Engineer: The target is the polymerase beta nucleotidyltransferase domain-containing protein from Thiotrichales: MMNTETILTQLKQFKQQYAQQYHLKSLGIFGSHARHQATSSSDIDIFFETDTPNLLTTARLQQELTELLHCRVDLIRLRPSMNPKLKAHIISEAIYV

The starting antibody Fv, numbered sequentially along each chain, is: VH: EVQLVQSGAEVKKPGASVKVSCKASGYTFTNPIIHWVRQAPGQGLEWMGRIFFVDGYTNYAQKFQGRVTMTRDTSISTAYMELSRLRSDDTAVYYCARKLLAYWGQGTLVTVSS VL: QSVLTQPPSVSEAPRQRVTISCSGSSSNIGSGSVHWYQQLPGKAPKLLIYYNNNRQAGVSDRFSGSKSGTSASLAISGLQSEDEADYYCAARVPSTRTWVFGGGTKLTVL

Modelled complex:
């Protein structure tokens, strides 16, 4: 299992190389990996922002990130209209790359 | 644990096509990306392409562009690789793989001979 | 011709250390990461090292990897006879969204 530092390094490289392709304004982690509490069975919780939301693009992004991180990825788009408790939770733990 | 099980060996003549299948079994909530890699006898590994299960999007190595077609059937968790206009130097073991090429199928020998 | 260059073979005595090199370019190793695979005779390849220096689950800590610029190395310490295999490096090519392999290195434990 990758540690948080490796996850962030790979996500930073991914954003640099593919942000235009996936229309990424932001990319980062939250959840157990961001809190340094992840176990070998933990999913990686990832958030992103985009000005051009698209379900197919999001589905491809999830698949690509799952391959990239060698682990199951829970991908969430941050948006103004989301549950405000969930948004506040993500932001409170967020590590942006 | 995810297993990749491939179709059986095939013998083809030059000019024919071959279609190899790769069935994913086990726990797979996420739609995978399936890669195809071949290895000619006594030779190294050669990446051919990949397919996204979610929508069938593909990336092919330039060498195979125009001869290879990768497809999938999500209802049976199966990927397919079809190689056309076969030549004797296409004789190889064809593998499917996933997750940074960490999980590999058992390989499918395709022999092209006249 | 393989895109990534590896020595065709290396050999070393049991219990010793060996390194296997992998040379690429700015378009592959230089802009990304390297992964390493072991292939025993008649078997499918097995992932050993991913992202330069991360061991896959179940891989012995005798295996380690490193990267510098456009080159990478796999090191195997405490060599054992079961380490005799072919070893391949691989890298992504971000600009074409493809993968490339090295030509492979046959390791012999003498």
């Amino acid at each position: 299992m990758m540690n948080t530092e490796t996850i962030l390094t790979q996500l930073k490289q991914f954003k640099q190389q593919y942000a235009q392709q996936y229309h990424l304004k932001s990319l980062g982690i939250f959840g157990s990996h961001a809190r340094h509490q992840a176990t070998s069975s933990s999913d990686i919780d990832i958030f992103f922002e985009t000005d051009t939301p698209n379900l197919l693009t999001t589905a491809r992004l999830q698949q690509e990130l799952t391959e990239l991180l060698h682990c199951r990825v829970d991908l969430i788009r941050l948006r103004p209209s989301m549950n405000p408790k969930l948004k506040a939770h993500i932001i409170s733990e967020a590590i942006y790359v | 644990e995810v297993q990749l099980v491939q179709s059986g060996a095939e013998v083809k003549k030059p000019g024919a096509s071959v279609k190899v299948s790769c069935k994913a079994s086990g726990y797979t909530f996420t739609n995978p990306i399936i890669h195809w890699v071949r290895q000619a006898p006594g030779q190294g590994l050669e990446w051919m392409g990949r397919i996204f299960f979610v929508d069938g999007y593909t990336n092919y190595a330039q060498k195979f562009q125009g001869r290879v077609t990768m497809t999938r059937d999500t209802s049976i968790s199966t990927a397919y690789m079809e190689l056309s206009r076969l030549r004797s130097d296409d004789t190889a073991v064809y593998y499917c793989a996933r997750k940074l090429l960490a999980y590999w199928g058992q390989g499918t020998l395709v022999t092209v001979s006249s | 011709q393989s895109v990534l260059t590896q020595p065709p073979s290396v050999s070393e005595a049991p219990r010793q250390r060996v390194t296997i090199s992998c040379s690429g370019s700015s378009s592959n190793i230089g802009s990304g990461s390297v992964h390493w695979y072991q292939q025993l005779p008649g078997k499918a390849p097995k992932l050993l090292i991913y992202y330069n220096n991360n061991r896959q689950a179940g891989v012995s800590d005798r295996f380690s990897g490193s990267k510098s610029g456009t080159s990478a190395s796999l090191a195997i310490s405490g060599l054992q006879s079961e380490d005799e295999a072919d070893y391949y490096c691989a890298a992504r090519v971000p600009s074409t969204r493809t993968w490339v392999f090295g030509g492979g290195t046959k390791l012999t434990v003498l």

Analyst: The structures and binding effects here are plausible, but they are computed, not measured.

Engineer: The first design is heavy D55G/light S33D. Heavy D55 touches target L56 and forms a salt bridge with target R60, while light S33 grazes target Q10. True or false: this design and the starting one bind about equally?

Analyst: False; it is predicted to bind better and becomes the baseline. Heavy G55 has no lasting contact, but light D33 hydrogen-bonds to target Q10. Backbone hydrogen bonding to target Q63 shifts from heavy N31 to heavy F53 and V54. Glycine may let the loop settle against the helix, and aspartate suits glutamine's amide, but either edit could be responsible.

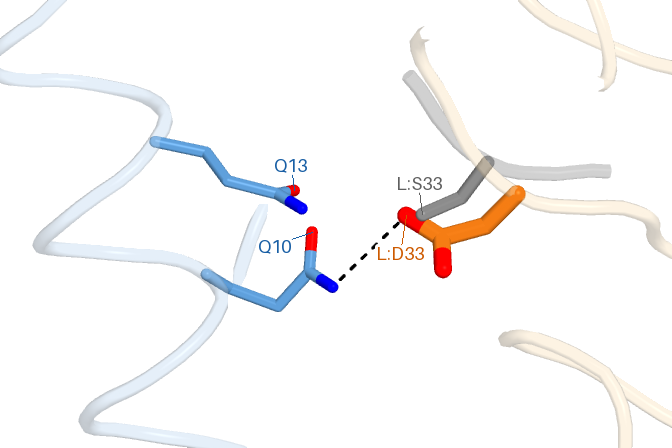
Light S33D is shown near target Q10 and Q13, with the old side chain gray, the new one orange and target residues blue. Throughout, dashed lines are the polar contacts of just the one model drawn; a bond that most other predictions lack is treated as absent in the text.

Engineer: Heavy Y57 rests on target R60. Heavy L100 touches target H70 and makes a backbone hydrogen bond to target E67. Will the target be bound less tightly after heavy Y57L/L100S?

Analyst: Yes, far less tightly, by prediction. No reliable bound arrangement emerges, so contacts cannot explain the loss.

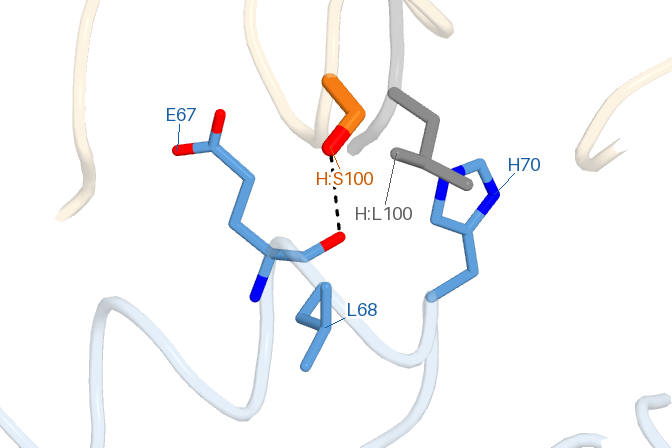
Heavy L100S is shown near target E67, L68 and H70.

Engineer: Heavy V54 lies against target A59 and Q63, and heavy L100 against target H70. Any binding penalty from heavy V54S/L100Y?

Analyst: Yes, a large predicted penalty. The binder's placement becomes uncertain. Serine may give up nonpolar packing, or tyrosine may crowd CDR-H3.

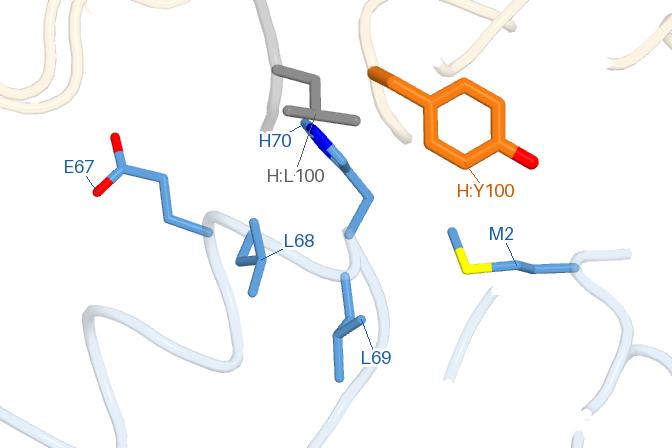
Heavy L100Y is shown with target M2 and E67 through H70.

Engineer: Heavy L100 meets target E67 and H70. Light Y51 touches target M2, T6, Q10 and L68, bonding to the L68 backbone. Light R97 contacts target Y18 and Q21 and pairs with target E64. Is binding enhanced by heavy L100T/light Y51F/light R97Y?

Analyst: No, predicted binding is diminished. Heavy T100 hydrogen-bonds to target H70 and the E67 backbone, but light Q56 loses its bond to that histidine. Light F51 lacks the hydroxyl that bonds to target L68, and light Y97 gives up the salt bridge. Any of these losses could contribute.

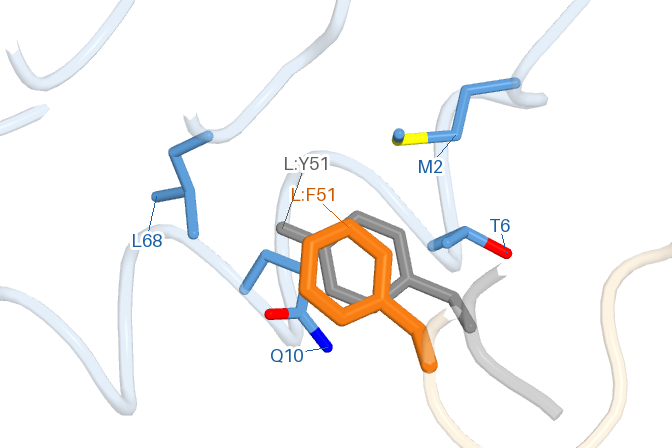
Light Y51F is shown with target M2, T6, Q10 and L68.

Engineer: I need a binder at least as good as the baseline. Does heavy Y57F, which alters the ring lying on target R60, clear that bar?

Analyst: Yes, it is predicted to roughly match the baseline, which stays unchanged. Heavy F57 still lies on target R60, suggesting the hydroxyl is dispensable.

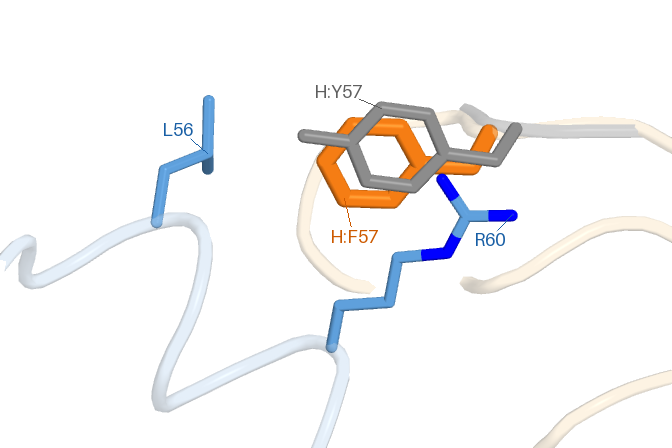
Heavy Y57F is shown beside target L56 and R60.

Engineer: Heavy K99 makes a backbone hydrogen bond to target H70. True or false: heavy K99R and the baseline bind about equally?

Analyst: False; the design binds better in the prediction and becomes the baseline. Heavy R99 lies against target H70 and C71, while heavy Y103 and light Q56 gain packing on that histidine. Arginine keeps the charge, and its broad, flat tip probably covers this target loop better.

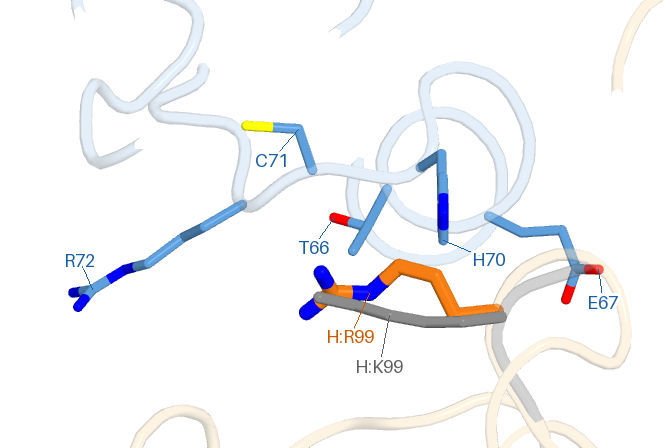
Heavy K99R is shown with target T66, E67, H70, C71 and R72.

Engineer: Heavy R50 forms a salt bridge with target E64, heavy Y57 touches target R60, and light S95 has no regular partner. Will the target be bound less tightly after heavy R50N/heavy Y57F/light S95G?

Analyst: No, tighter binding is expected, and this is the new baseline. Heavy N50 makes no stable contact, heavy F57 reaches target L56 as well as R60, and light G95 brushes target Y18. Heavy R99 gains a backbone bond to target E67. The lost salt bridge may be expendable because light R92 and R97 also pair with target E64, though no single edit can take the credit.

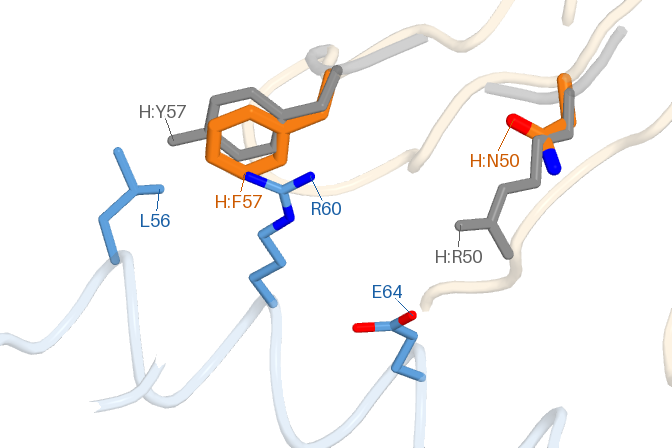
Heavy R50N/Y57F is shown with target L56, R60 and E64.

Engineer: Heavy F57 now covers target L56 and R60, while light W99 only skims target E67. Any penalty from heavy F57M/light W99I?

Analyst: Yes, a computed penalty. Heavy M57 hardly reaches target R60, and light I99 has no persistent contact. A flexible chain may cover that patch less well than a ring, and losing tryptophan could also disturb the binder's own packing.

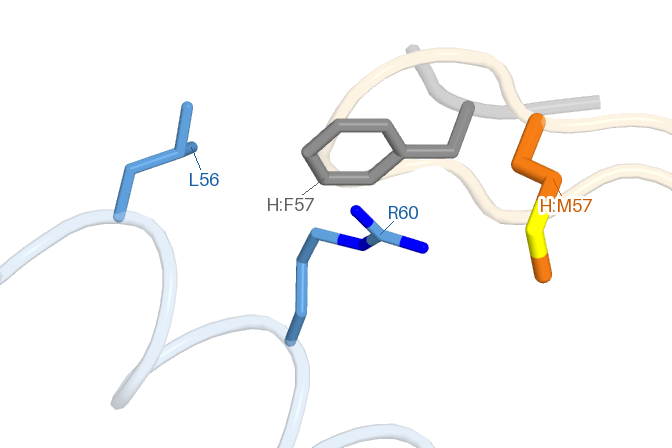
Heavy F57M is shown beside target L56 and R60.

Engineer: Heavy F52 sits against target R60, Q63 and E64. Is binding enhanced by heavy F52N?

Analyst: No, it is predicted to be greatly diminished, with no dependable bound structure. Small, polar asparagine probably cannot replace a ring lying across the carbon stems of those side chains.

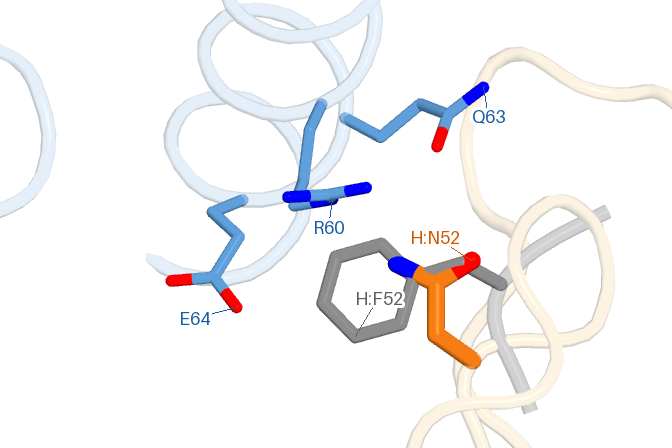
Heavy F52N is shown with target R60, Q63 and E64.

Engineer: Heavy P32 grazes target Q63, and heavy N50 has no steady partner. Is heavy P32A/N50R at least as good as the baseline?

Analyst: No, its predicted binding falls short. Heavy A32 still grazes target Q63 and heavy R50 regains the salt bridge to target E64, but heavy R99 loses its backbone bond to target E67. Arginine may disturb the neighbouring fit, or removing proline may loosen CDR-H1.

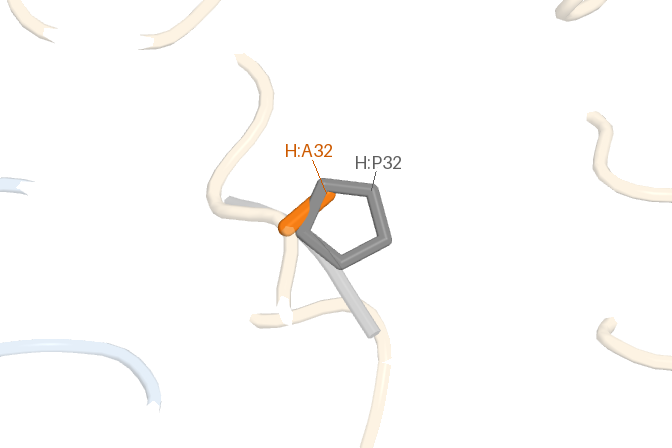
Heavy P32A is shown with no target residue close enough to draw.

Engineer: Heavy G55 brushes target L56, and heavy L100 nestles against target E67 and H70. True or false: heavy G55V/L100K binds about as well as the baseline?

Analyst: False; it is expected to bind far worse. Without a trustworthy placement the cause is open: valine may strain the loop, or lysine may bring charge into a snug site.

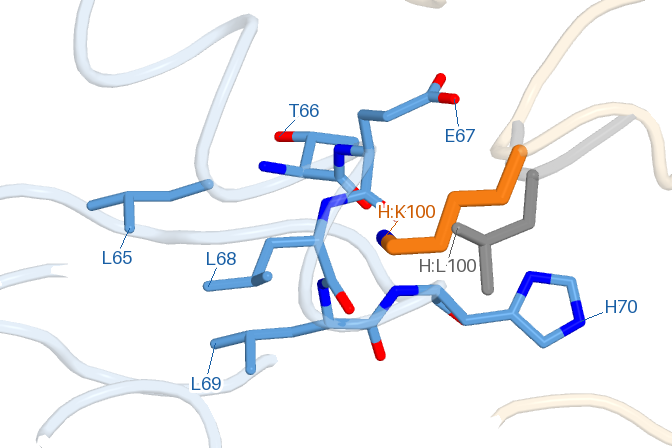
Heavy L100K, overlaid on the baseline's pose, is shown with target L65 through H70.

Engineer: Heavy F52 spans target R60, Q63 and E64, and heavy V54 touches target A59 and Q63. Will the target be bound less tightly after heavy F52H/V54A?

Analyst: Yes, much less tightly, as modelled. Heavy H52 no longer reaches target R60, and heavy A54 keeps its backbone bond to target Q63 but loses its packing. The smaller side chains probably cover too little of the helix.

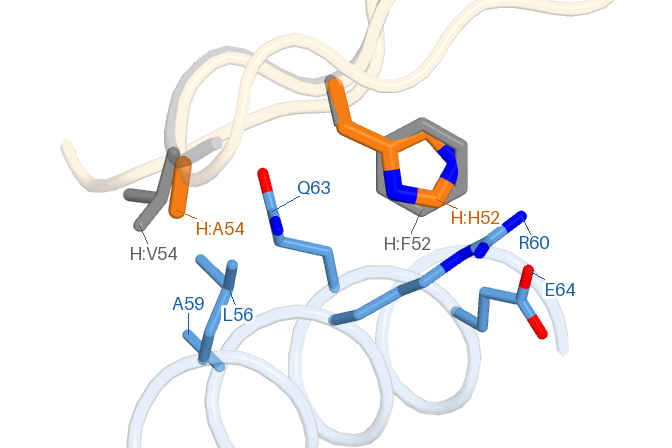
Heavy F52H/V54A is shown with target L56, A59, R60, Q63 and E64.

Engineer: Heavy H35 hydrogen-bonds to target E67, heavy L100 meets target E67 and H70, and light Y51 contacts target M2, Q10 and L68. Any penalty from heavy H35S/heavy L100T/light Y51R?

Analyst: Yes, a severe one is predicted. The complex is too uncertain to read contacts from, so the loss cannot be assigned to one edit.

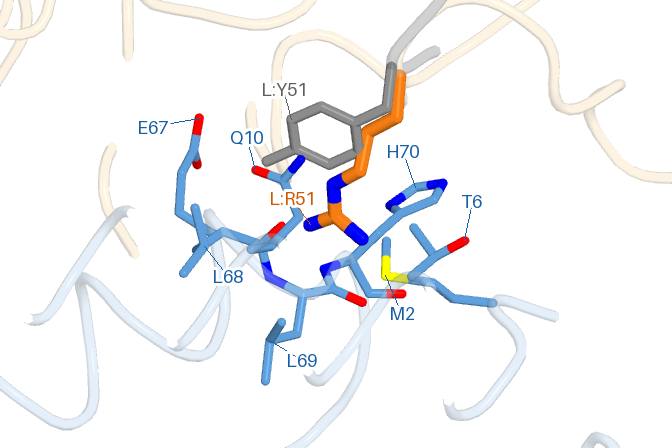
Light Y51R, overlaid on the baseline's pose, is shown with target M2, T6, Q10 and E67 through H70.

Engineer: Heavy I33 fits against target Q63, E64 and E67. Does heavy I33F enhance binding?

Analyst: No, computed binding is sharply diminished. Heavy F33 touches the same residues, so the contacts don't explain it. The ring may simply be too bulky.

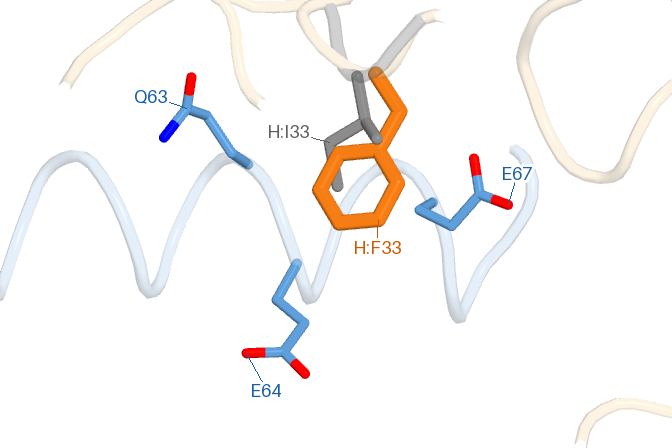
Heavy I33F is shown with target Q63, E64 and E67.

Engineer: Heavy F53 makes a backbone bond to target Q63, and light Y51 sits among target M2, Q10 and L68. With the baseline as the bar, does heavy F53K/light Y51R clear it?

Analyst: No, it is predicted to fall far short. Heavy K53 keeps its bond, light R51 bonds to the backbone of target L68 and L69, and light S31 gains bonds to target Q13 and Q17. However, heavy R99 loses target E67 and C71, and light Y50 loses target M2. The new bonds may come at the expense of the surrounding fit.

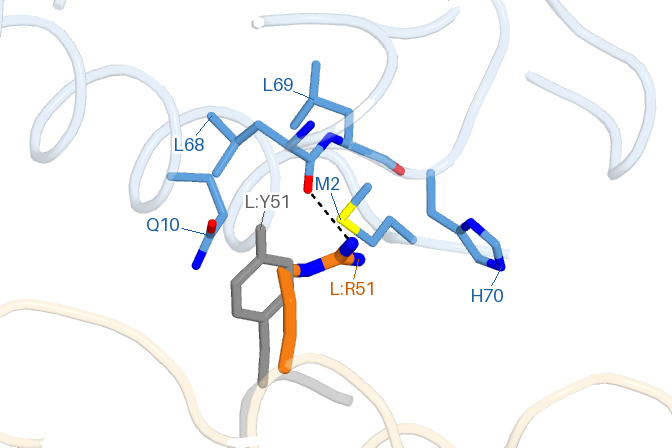
Light Y51R is shown with target M2, Q10, L68, L69 and H70.

Engineer: Light Y50 touches target M2 and H70, light N54 skims target T6, and light R97 engages target Y18, Q21 and E64. True or false: light Y50R/N54Y/R97S and the baseline bind about equally?

Analyst: False; predicted binding is far worse, and no convincing complex emerges. Losing the aromatic packing or the salt bridge is a plausible cause.

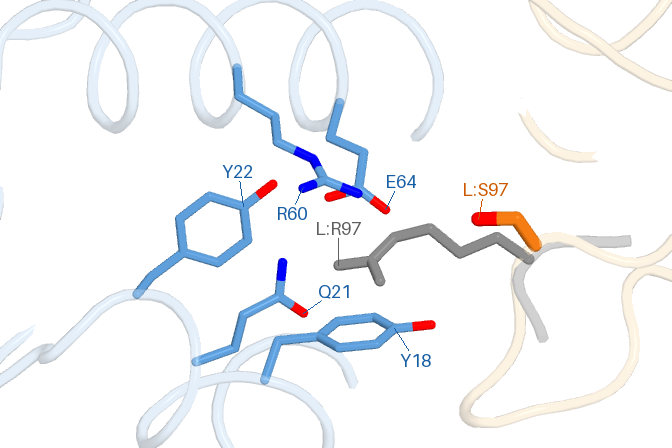
Light R97S, overlaid on the baseline's pose, is shown with target Y18, Q21, Y22, R60 and E64.

Engineer: Heavy F52I replaces the ring on target R60, Q63 and E64. Will the target be bound less tightly?

Analyst: Yes, far less tightly in the prediction. Heavy I52 touches target Q63 and E67 instead. Target Q63 loses its packing with heavy I33 and V54 and its bond with heavy F53. Hydrophobicity alone seems insufficient; phenylalanine's size and flat shape probably keep this patch aligned.

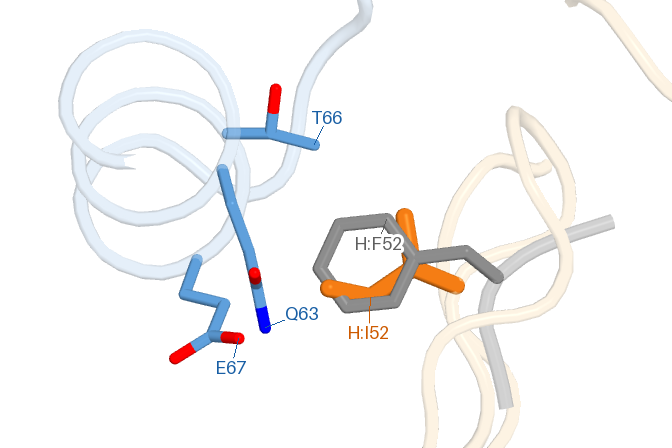
Heavy F52I is shown with target Q63, T66 and E67, with the old binder overlaid on the new pose.

Engineer: Which design is best overall?

Analyst: The one carrying heavy R50N/D55G/Y57F/K99R and light S33D/S95G, predicted to bind far better than the start: VH: EVQLVQSGAEVKKPGASVKVSCKASGYTFTNPIIHWVRQAPGQGLEWMGNIFFVGGFTNYAQKFQGRVTMTRDTSISTAYMELSRLRSDDTAVYYCARRLLAYWGQGTLVTVSS VL: QSVLTQPPSVSEAPRQRVTISCSGSSSNIGSGDVHWYQQLPGKAPKLLIYYNNNRQAGVSDRFSGSKSGTSASLAISGLQSEDEADYYCAARVPGTRTWVFGGGTKLTVL

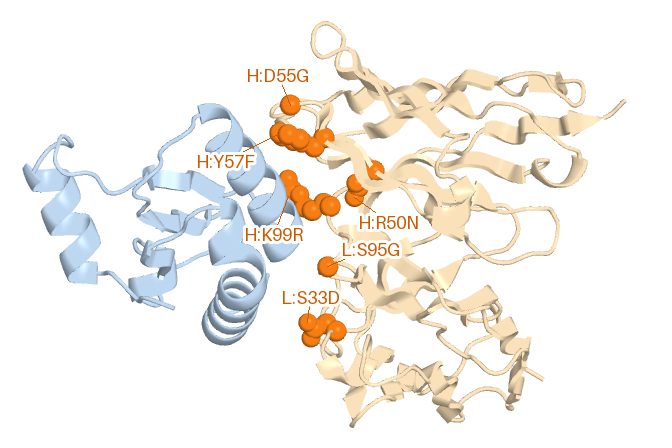
The final complex is shown with the target pale blue, the binder pale orange and side chains that differ from the start as orange spheres.

Engineer: What does this target want from a binder?

Analyst: The predictions favor closely fitted packing along the target helix from L56 to L68 and the loop at H70. Single edits give the clearest evidence: phenylalanine at heavy 52, isoleucine over phenylalanine at heavy 33, and arginine over lysine at heavy 99. Heavy 57 accepts tyrosine or phenylalanine.

Combined edits point less firmly to glycine at heavy 55, valine at heavy 54, asparagine at heavy 50 and leucine at heavy 100. The favored design also keeps light Y50 and Y51 against target M2, and pairs light D33 with target Q10, heavy H35 with target E67, and light R92 and R97 with target E64.

The predictions argue against shrinking heavy 52, enlarging heavy 33 and, more tentatively, replacing heavy L100 or those light tyrosines. They also caution against adding a salt bridge or hydrogen bond at the cost of the fit around it.